# Mutating a nanobody against PilM

The target is PilM, a type IV pilus biogenesis protein from Enterobacteriaceae; the sequence used here may be a single domain of it.

Target sequence: MQNQLPQQARQTLAYVSALNDWRYDHPLQNGTITASQLGIPFSGHLKNQVVSNRLWVWQPAKPGLFNALLAESGHSALTGQVRGRRLFDATNTDMQVTVPDAVPDGSLVCLN

Starting nanobody: QVQLQESGGGLVQPGGSLRLSCAASGFTSSILVMRWYRQAPGEEREFVAFIIEVLGVTNYADSVKGRFTISRDNGKNTLYLQMNSLKPEDTAVYFCVATEVTNRRSWGQGTQVTVSS

Predicted complex (target, then binder):
Amino acid sequence: MQNQLPQQARQTLAYVSALNDWRYDHPLQNGTITASQLGIPFSGHLKNQVVSNRLWVWQPAKPGLFNALLAESGHSALTGQVRGRRLFDATNTDMQVTVPDAVPDGSLVCLN
Amino acid sequence: QVQLQESGGGLVQPGGSLRLSCAASGFTSSILVMRWYRQAPGEEREFVAFIIEVLGVTNYADSVKGRFTISRDNGKNTLYLQMNSLKPEDTAVYFCVATEVTNRRSWGQGTQVTVSS
């Protein structure tokens, strides 16, 4: 019924971009950047957390969304899916990172 | 190759209006976020406004809310800033900034806005 996946991927990447632009002006070592701080409406699906000056953005996975994120970012974003608190890339290879406790298993993650 | 060209700056009296434009060219990937920043002499760069079309969002610094309007031409990579009710404290160099889907940020050269009687 539509181009939901490319649009959702673009929205995800725009959310990550807005968070990183905010972080450029507001150094943060640990915490969550709120919709009020960011100046955008709460997305409902997208969550964020900064841990040791690294940005984690995640959402529930769904069929095709992982590939849409890769396509829309030109494969320039570190993206993975959570399995056993570890991040796995699109070739199902362990990315050698452990996700924060707040990130649910099965989530689709953009790491920055 | 990649360029952001601001225009529309100038000298204006307090209470006046200006419209800034920023033309983007040479980009090979989609621009997701466009912003205006400003910098007065001897001051740090200050956020003014951003627009994120794919999210349907605009946002403004408190100091300009209600006076400035950011917009972007659909299908074109041109960013605008309509500035009304200008005050001396709005005097600054205004910069256009674009962030692509690849997270690359590009800055324009800036355009001077001077609000003085």

Numbering runs sequentially along each chain, not by an antibody scheme. Target residues are labelled PilM, and all others belong to the nanobody.

The site is mostly helical. It runs from PilM R10 and Q11, past the small PilM A14 and S17, to the acidic PilM D21 and D25. Beside it lie a hydrophobic loop around PilM I40 and a patch around PilM S73 and S76. At the start, CDR1 sits on the helix, CDR2 spans the helix and the loop, and CDR3 reaches PilM D21, Y24 and the serine patch.

All structures here are computed, so every effect on binding is a prediction rather than a measurement. Each mutant is built from and compared with the template, the best design so far.

## 1. L55A

Predicted binding is sharply reduced by L55A. In the template, this CDR2 leucine rests against PilM Q11 and A14, whereas the mutant has no reliable pose. Alanine is probably too short to cover that part of the helix.

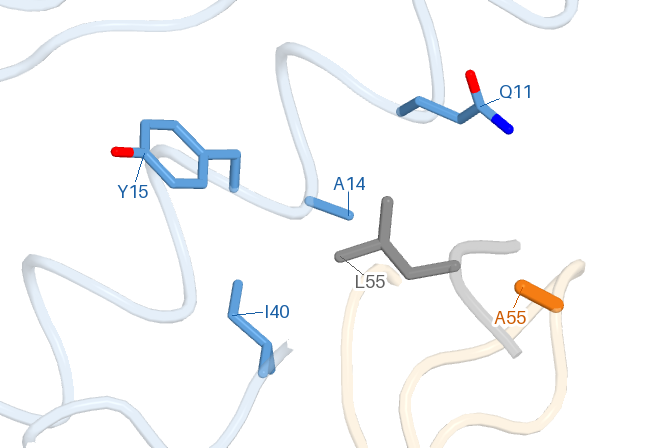
L55A laid onto the template's pose, with the old side chain gray, the new one orange, and PilM Q11, A14, Y15 and I40 blue. Each close-up shows one of several predicted models, with close polar atoms joined by dashes; a bond that most other predictions lack is treated as absent in the text.

## 2. V57A

V57A scores below the template. The CDR2 valine lies against PilM I40 and P41, a nonpolar surface suited to its branched side chain. The mutant cannot be placed confidently, so weaker hydrophobic packing is only a likely explanation.

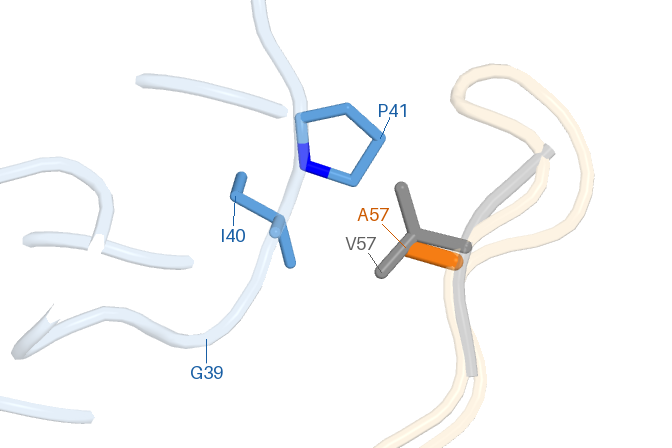
V57A beside PilM G39, I40 and P41.

## 3. R35N and V57G

Together, R35N and V57G are predicted to impair binding severely. R35 in CDR1 forms a salt bridge with PilM D21, which neutral asparagine cannot reproduce, and glycine leaves no side chain to meet PilM I40 and P41. The mutant's pose is uncertain, and either loss could be responsible.

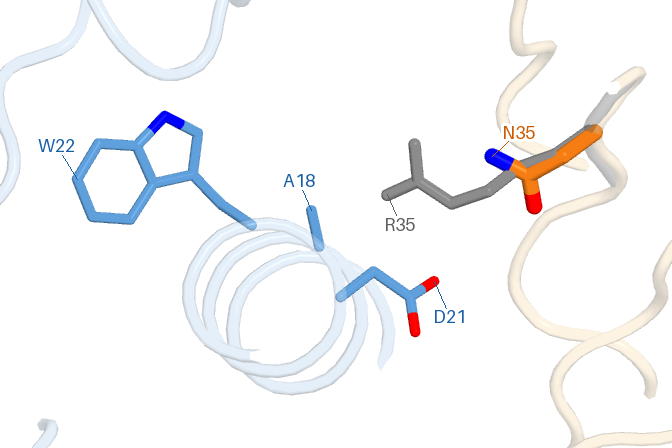
R35N laid onto the template's pose, near PilM A18, D21 and W22.

## 4. F50L and V57S

The mutant with F50L and V57S scores far below the template. Both original CDR2 residues contact PilM I40. With one smaller and the other polar, no dependable pose emerges. Poorer hydrophobic cover of the loop is a plausible cause, though the two effects cannot be separated.

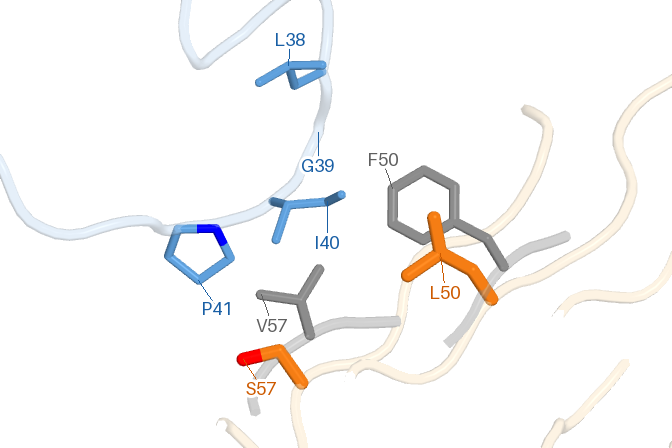
F50L and V57S with PilM L38, G39, I40 and P41.

## 5. V57A and T58I

Predicted binding is essentially unchanged with V57A and T58I. A57 still meets PilM I40 but loses PilM P41, and position 58 makes no stable contact before or after. Since V57A alone scores lower, T58I appears to compensate indirectly. Neither mutation is kept.

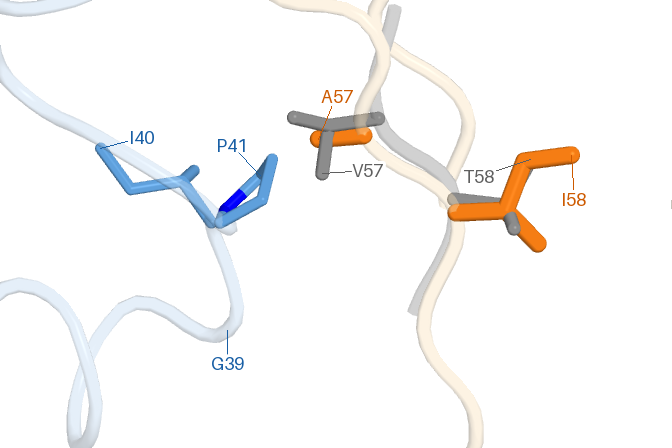
V57A and T58I near PilM G39, I40 and P41.

## 6. G56D and V57A

Pairing G56D with V57A gives a mutant that scores about level with the template. A57 again holds only PilM I40, while D56 grazes PilM P41 where glycine had no lasting contact. So faint a touch hardly explains the apparent compensation. The starting design remains the template.

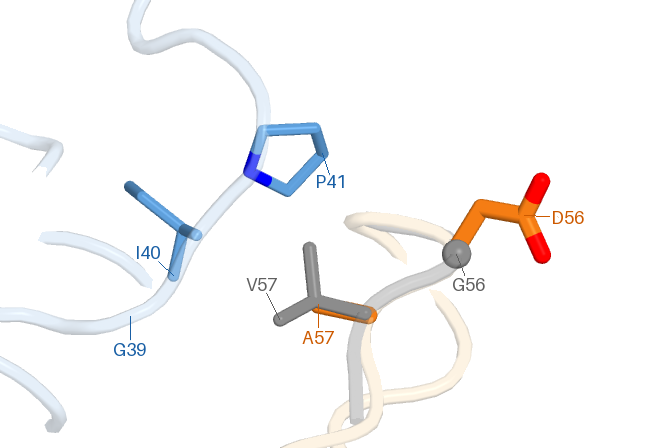
G56D and V57A near PilM G39, I40 and P41.

## 7. L32Y and E100Q

L32Y with E100Q is predicted to improve binding. In CDR1, tyrosine retains leucine's contacts with PilM L13 and A14, adds PilM R10 and S17, and hydrogen-bonds to the backbone of PilM E72. In CDR3, Q100 brushes PilM S17, whereas E100 had no stable partner. N59 leaves PilM G39.

The larger ring and its hydroxyl may suit this partly polar surface, but removing a negative charge near an acidic site could also help. Both mutations enter the template.

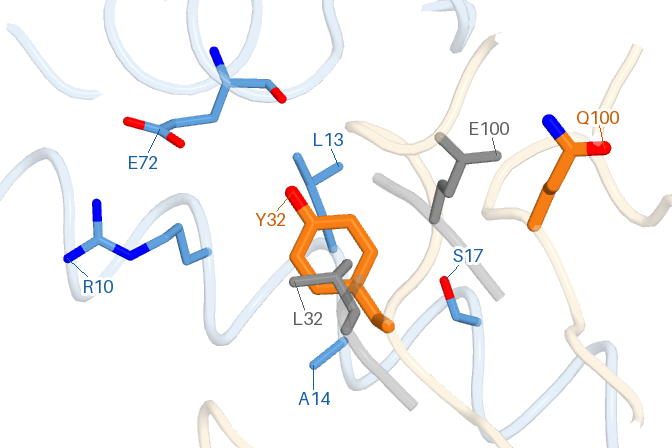
L32Y and E100Q with PilM R10, L13, A14, S17 and E72.

## 8. S29L and E53D

Predicted binding is improved by S29L and E53D. In CDR1, position 29 gives up a faint touch on PilM E72, and in CDR2, position 53 has no steady contact in either form.

The main changes lie elsewhere. I31 settles against PilM R10 and L13, and V33 gains a backbone hydrogen bond to PilM S17. Meanwhile Y32 releases PilM R10 and A14, and framework Y37 loses its hydrogen bond to PilM D25. This suggests that CDR1 reseats, although neither mutation can be singled out. Both are carried forward.

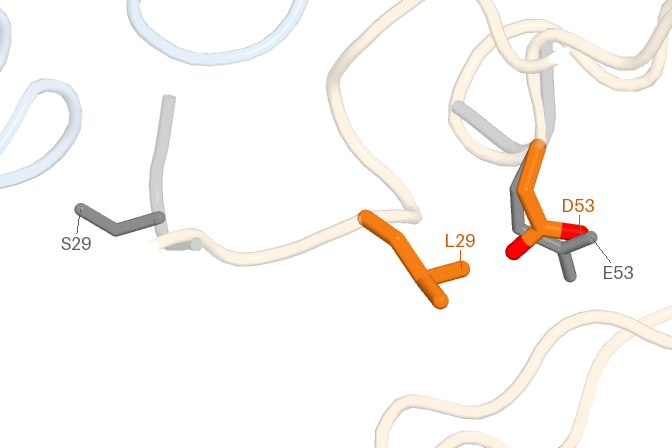
S29L and E53D, with the old binder laid onto the new pose and no PilM residue close enough to draw.

## 9. I52A and R105N

Combining I52A and R105N greatly reduces predicted binding. I52 in CDR2 only skims PilM A14, A18 and I40, while R105 in CDR3 forms salt bridges with PilM D21 and D25 and leans on PilM Y24. The mutant has no trustworthy pose. Lost charge pairing is the obvious suspect, but I52 may also support its own loop.

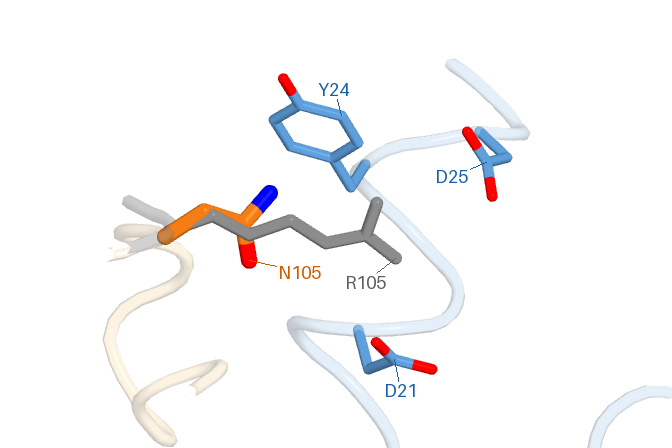
R105N laid onto the template's pose, beside PilM D21, Y24 and D25.

## 10. D53E and V57A

With D53E and V57A, the mutant scores below the template. Position 53 still has no stable partner. A57 sits against PilM I40, which V57 only grazes in this template, while V54 gains PilM Q11 and V101 gains PilM L13. These added contacts do not explain the decline.

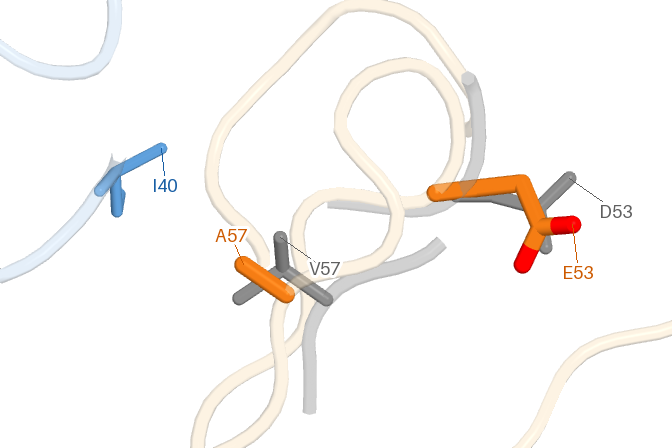
D53E and V57A, shown with PilM I40.

## 11. L29D and Y32P

L29D and Y32P are predicted to impair binding. D29 picks up only a marginal contact with PilM S76. Y32 lay against PilM L13 and S17, but proline scarcely reaches the serine. V33 and T99 both lose backbone hydrogen bonds to PilM S17, and L55 leaves PilM F42, although V57 regains PilM I40. Proline's constrained backbone may distort CDR1, and the new charge may contribute.

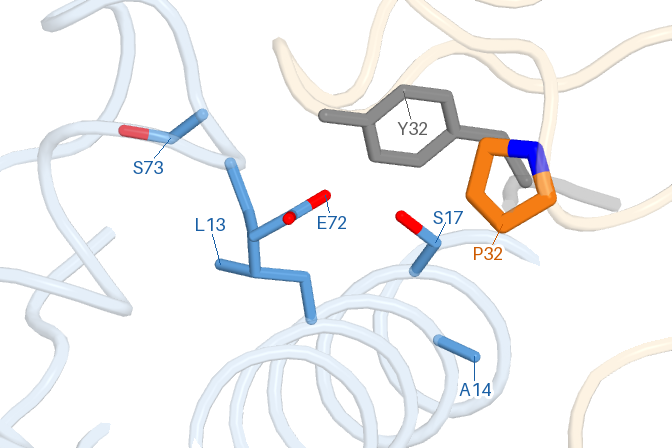
Y32P among PilM L13, A14, S17, E72 and S73.

## 12. G56D

G56D alone leaves predicted binding about the same. Neither glycine nor aspartate engages PilM steadily, so this CDR2 position seems to tolerate a charged side chain without benefiting from it. The template keeps glycine.

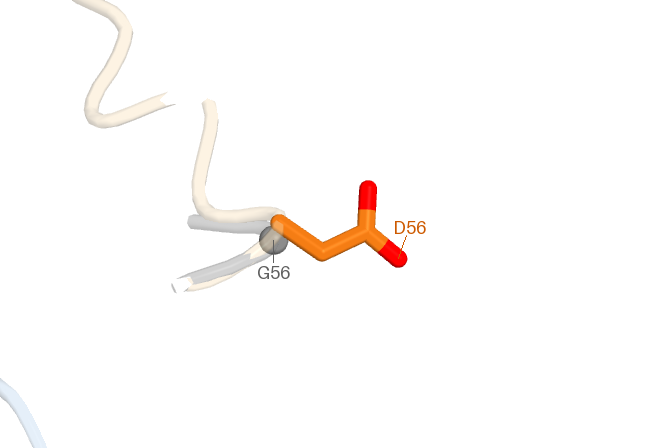
G56D, with no PilM residue near enough to show.

## 13. T58I

T58I alone scores above the template. Neither side chain holds a contact with the target, but three other CDR2 residues gain packing: F50 and V57 against PilM I40, and L55 against PilM Q11. Isoleucine keeps threonine's branching without its hydroxyl and may help position the loop, consistent with mutant 5. T58I joins the template.

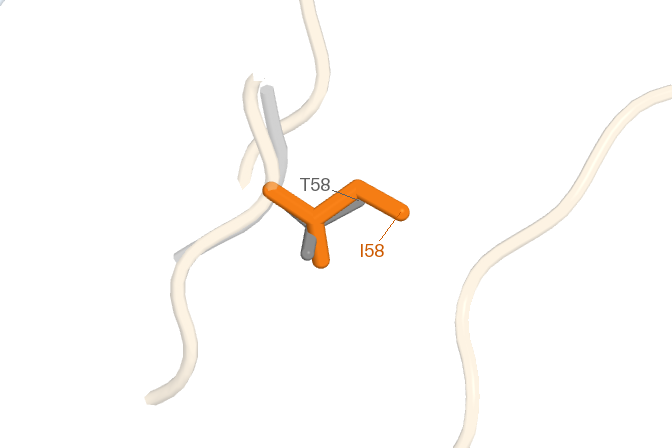
T58I, with no PilM residue within drawing range.

## 14. Y32L

Predicted binding is strongly reduced by the reversion Y32L. Tyrosine rests on PilM S17, which leucine hardly reaches. The backbone hydrogen bonds from V33 and T99 to that serine disappear, as does F50's contact with PilM I40. A new backbone bond from I31 to PilM S17 and extra CDR3 packing on PilM L13 and S76 do not make up for this.

This mutant isolates the value of Y32 in the current template. As in mutant 11, removing the ring seems to unsettle the bonds around PilM S17.

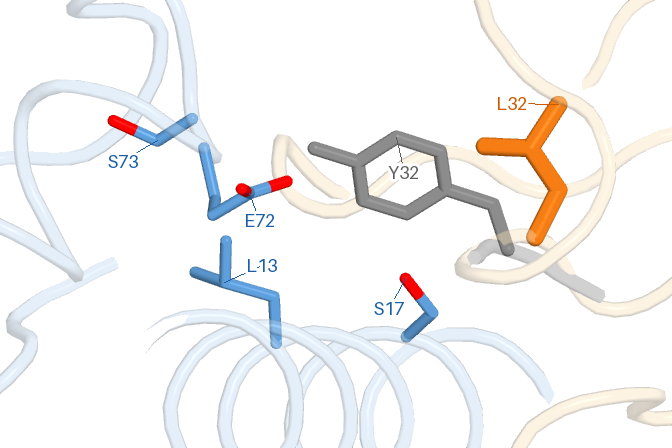
Y32L among PilM L13, S17, E72 and S73.

## 15. T99N

T99N is predicted to impair binding substantially. At this CDR3 position, asparagine preserves the hydrogen bonds to PilM S17 and D21 but loses packing against PilM N20. N103 also leaves PilM N20, and L55 leaves PilM Q11 and A14. Threonine's compact, branched shape apparently matters beyond its ability to hydrogen-bond.

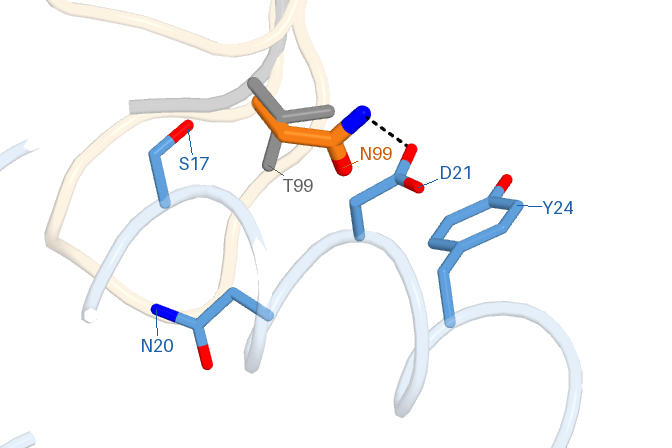
T99N with PilM S17, N20, D21 and Y24.

## 16. V33T

V33T scores below the template. Threonine keeps the backbone bond to PilM S17 and the contact with PilM D21, but trades packing on PilM S17 and A18 for another hydrogen bond to the serine. I52 replaces F50 against PilM I40, and V101 gains PilM L13. The added bond probably fails to repay the cost of burying a hydroxyl and losing nonpolar contact.

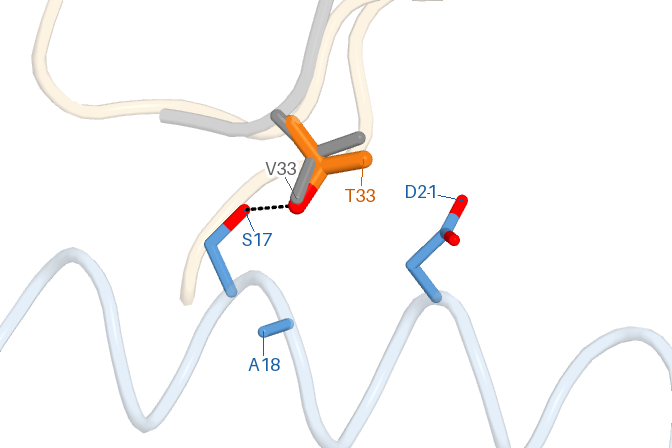
V33T beside PilM S17, A18 and D21.

## 17. F50A

Predicted binding is reduced with F50A. The phenyl ring reaches PilM I40, whereas alanine makes no lasting contact. With no other contact changing, the simplest reading is that this loop favors a large hydrophobic partner, in line with mutant 4.

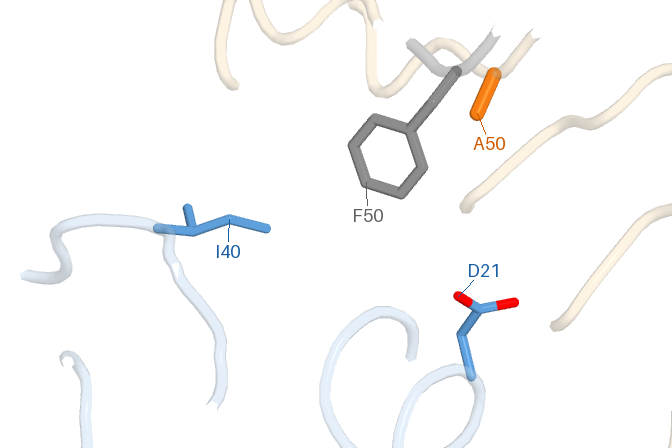
F50A with PilM D21 and I40.

## 18. Q100W and N103P

The CDR3 pair Q100W and N103P scores far below the template. Q100 only skimmed the helix, while tryptophan lies against PilM L13 and S73 and makes hydrogen bonds with PilM N20 and S76. P103 keeps the contact with PilM N20 and adds PilM R23.

However, PilM S17 loses its packing with Y32 and its backbone bonds from V33 and T99, gaining one from I31 instead. The pattern resembles mutant 14, suggesting that the new contacts displace a more favorable arrangement. Either mutation could drive this.

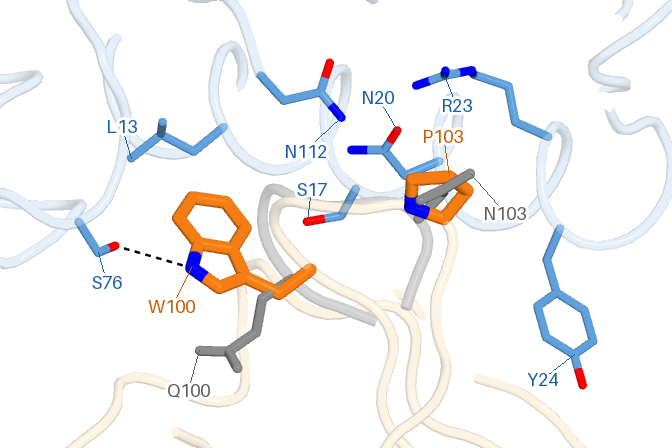
Q100W and N103P with PilM L13, S17, N20, R23, Y24, S76 and N112.

## 19. V101N and T102N

V101N with T102N is predicted to impair binding heavily. V101 in CDR3 nestles against PilM V16 and A77 and makes backbone hydrogen bonds to PilM N20 and N112. N101 retains only glancing contacts, while position 102 is peripheral in both forms. The contacts point to the loss of nonpolar V101, though it is not tested alone.

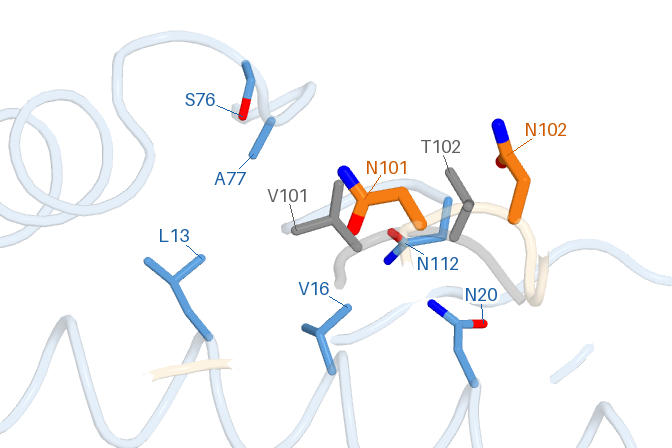
V101N and T102N with PilM L13, V16, N20, S76, A77 and N112.

## The final design and what the predictions favor

The best design is mutant 13, carrying S29L, L32Y, E53D, T58I and E100Q. Its predicted binding is greatly improved over the start, and its interface is modeled with confidence.

Final nanobody: QVQLQESGGGLVQPGGSLRLSCAASGFTLSIYVMRWYRQAPGEEREFVAFIIDVLGVINYADSVKGRFTISRDNGKNTLYLQMNSLKPEDTAVYFCVATQVTNRRSWGQGTQVTVSS

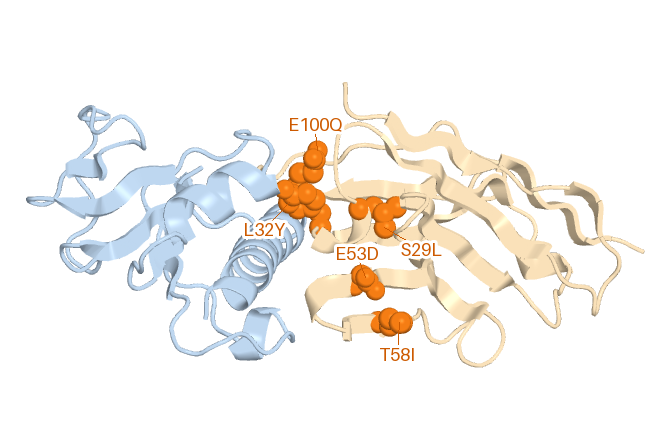
The final complex, with PilM pale blue, the nanobody pale orange, and side chains that differ from the start as orange spheres.

At the center of the helix, the predictions favor aromatic Y32, nonpolar V33 and compact, polar T99, with the latter two making backbone hydrogen bonds to PilM S17. The acidic PilM D21 and D25 are matched by long, positive side chains at R35 and R105, though each is replaced only in a double mutant.

Hydrophobic packing surrounds this core: I31 on PilM R10 and L13, L55 on PilM Q11, A14 and F42, F50 and V57 on PilM I40, and V101 on PilM V16 and A77. Positions without steady contacts count too, as I58 and the L29/D53 pair show.

The predictions argue against trimming the hydrophobic side chains of CDR2, making the contacting valines polar, or neutralizing the arginines. They also favor preserving the arrangement around PilM S17 over adding contacts that disturb it.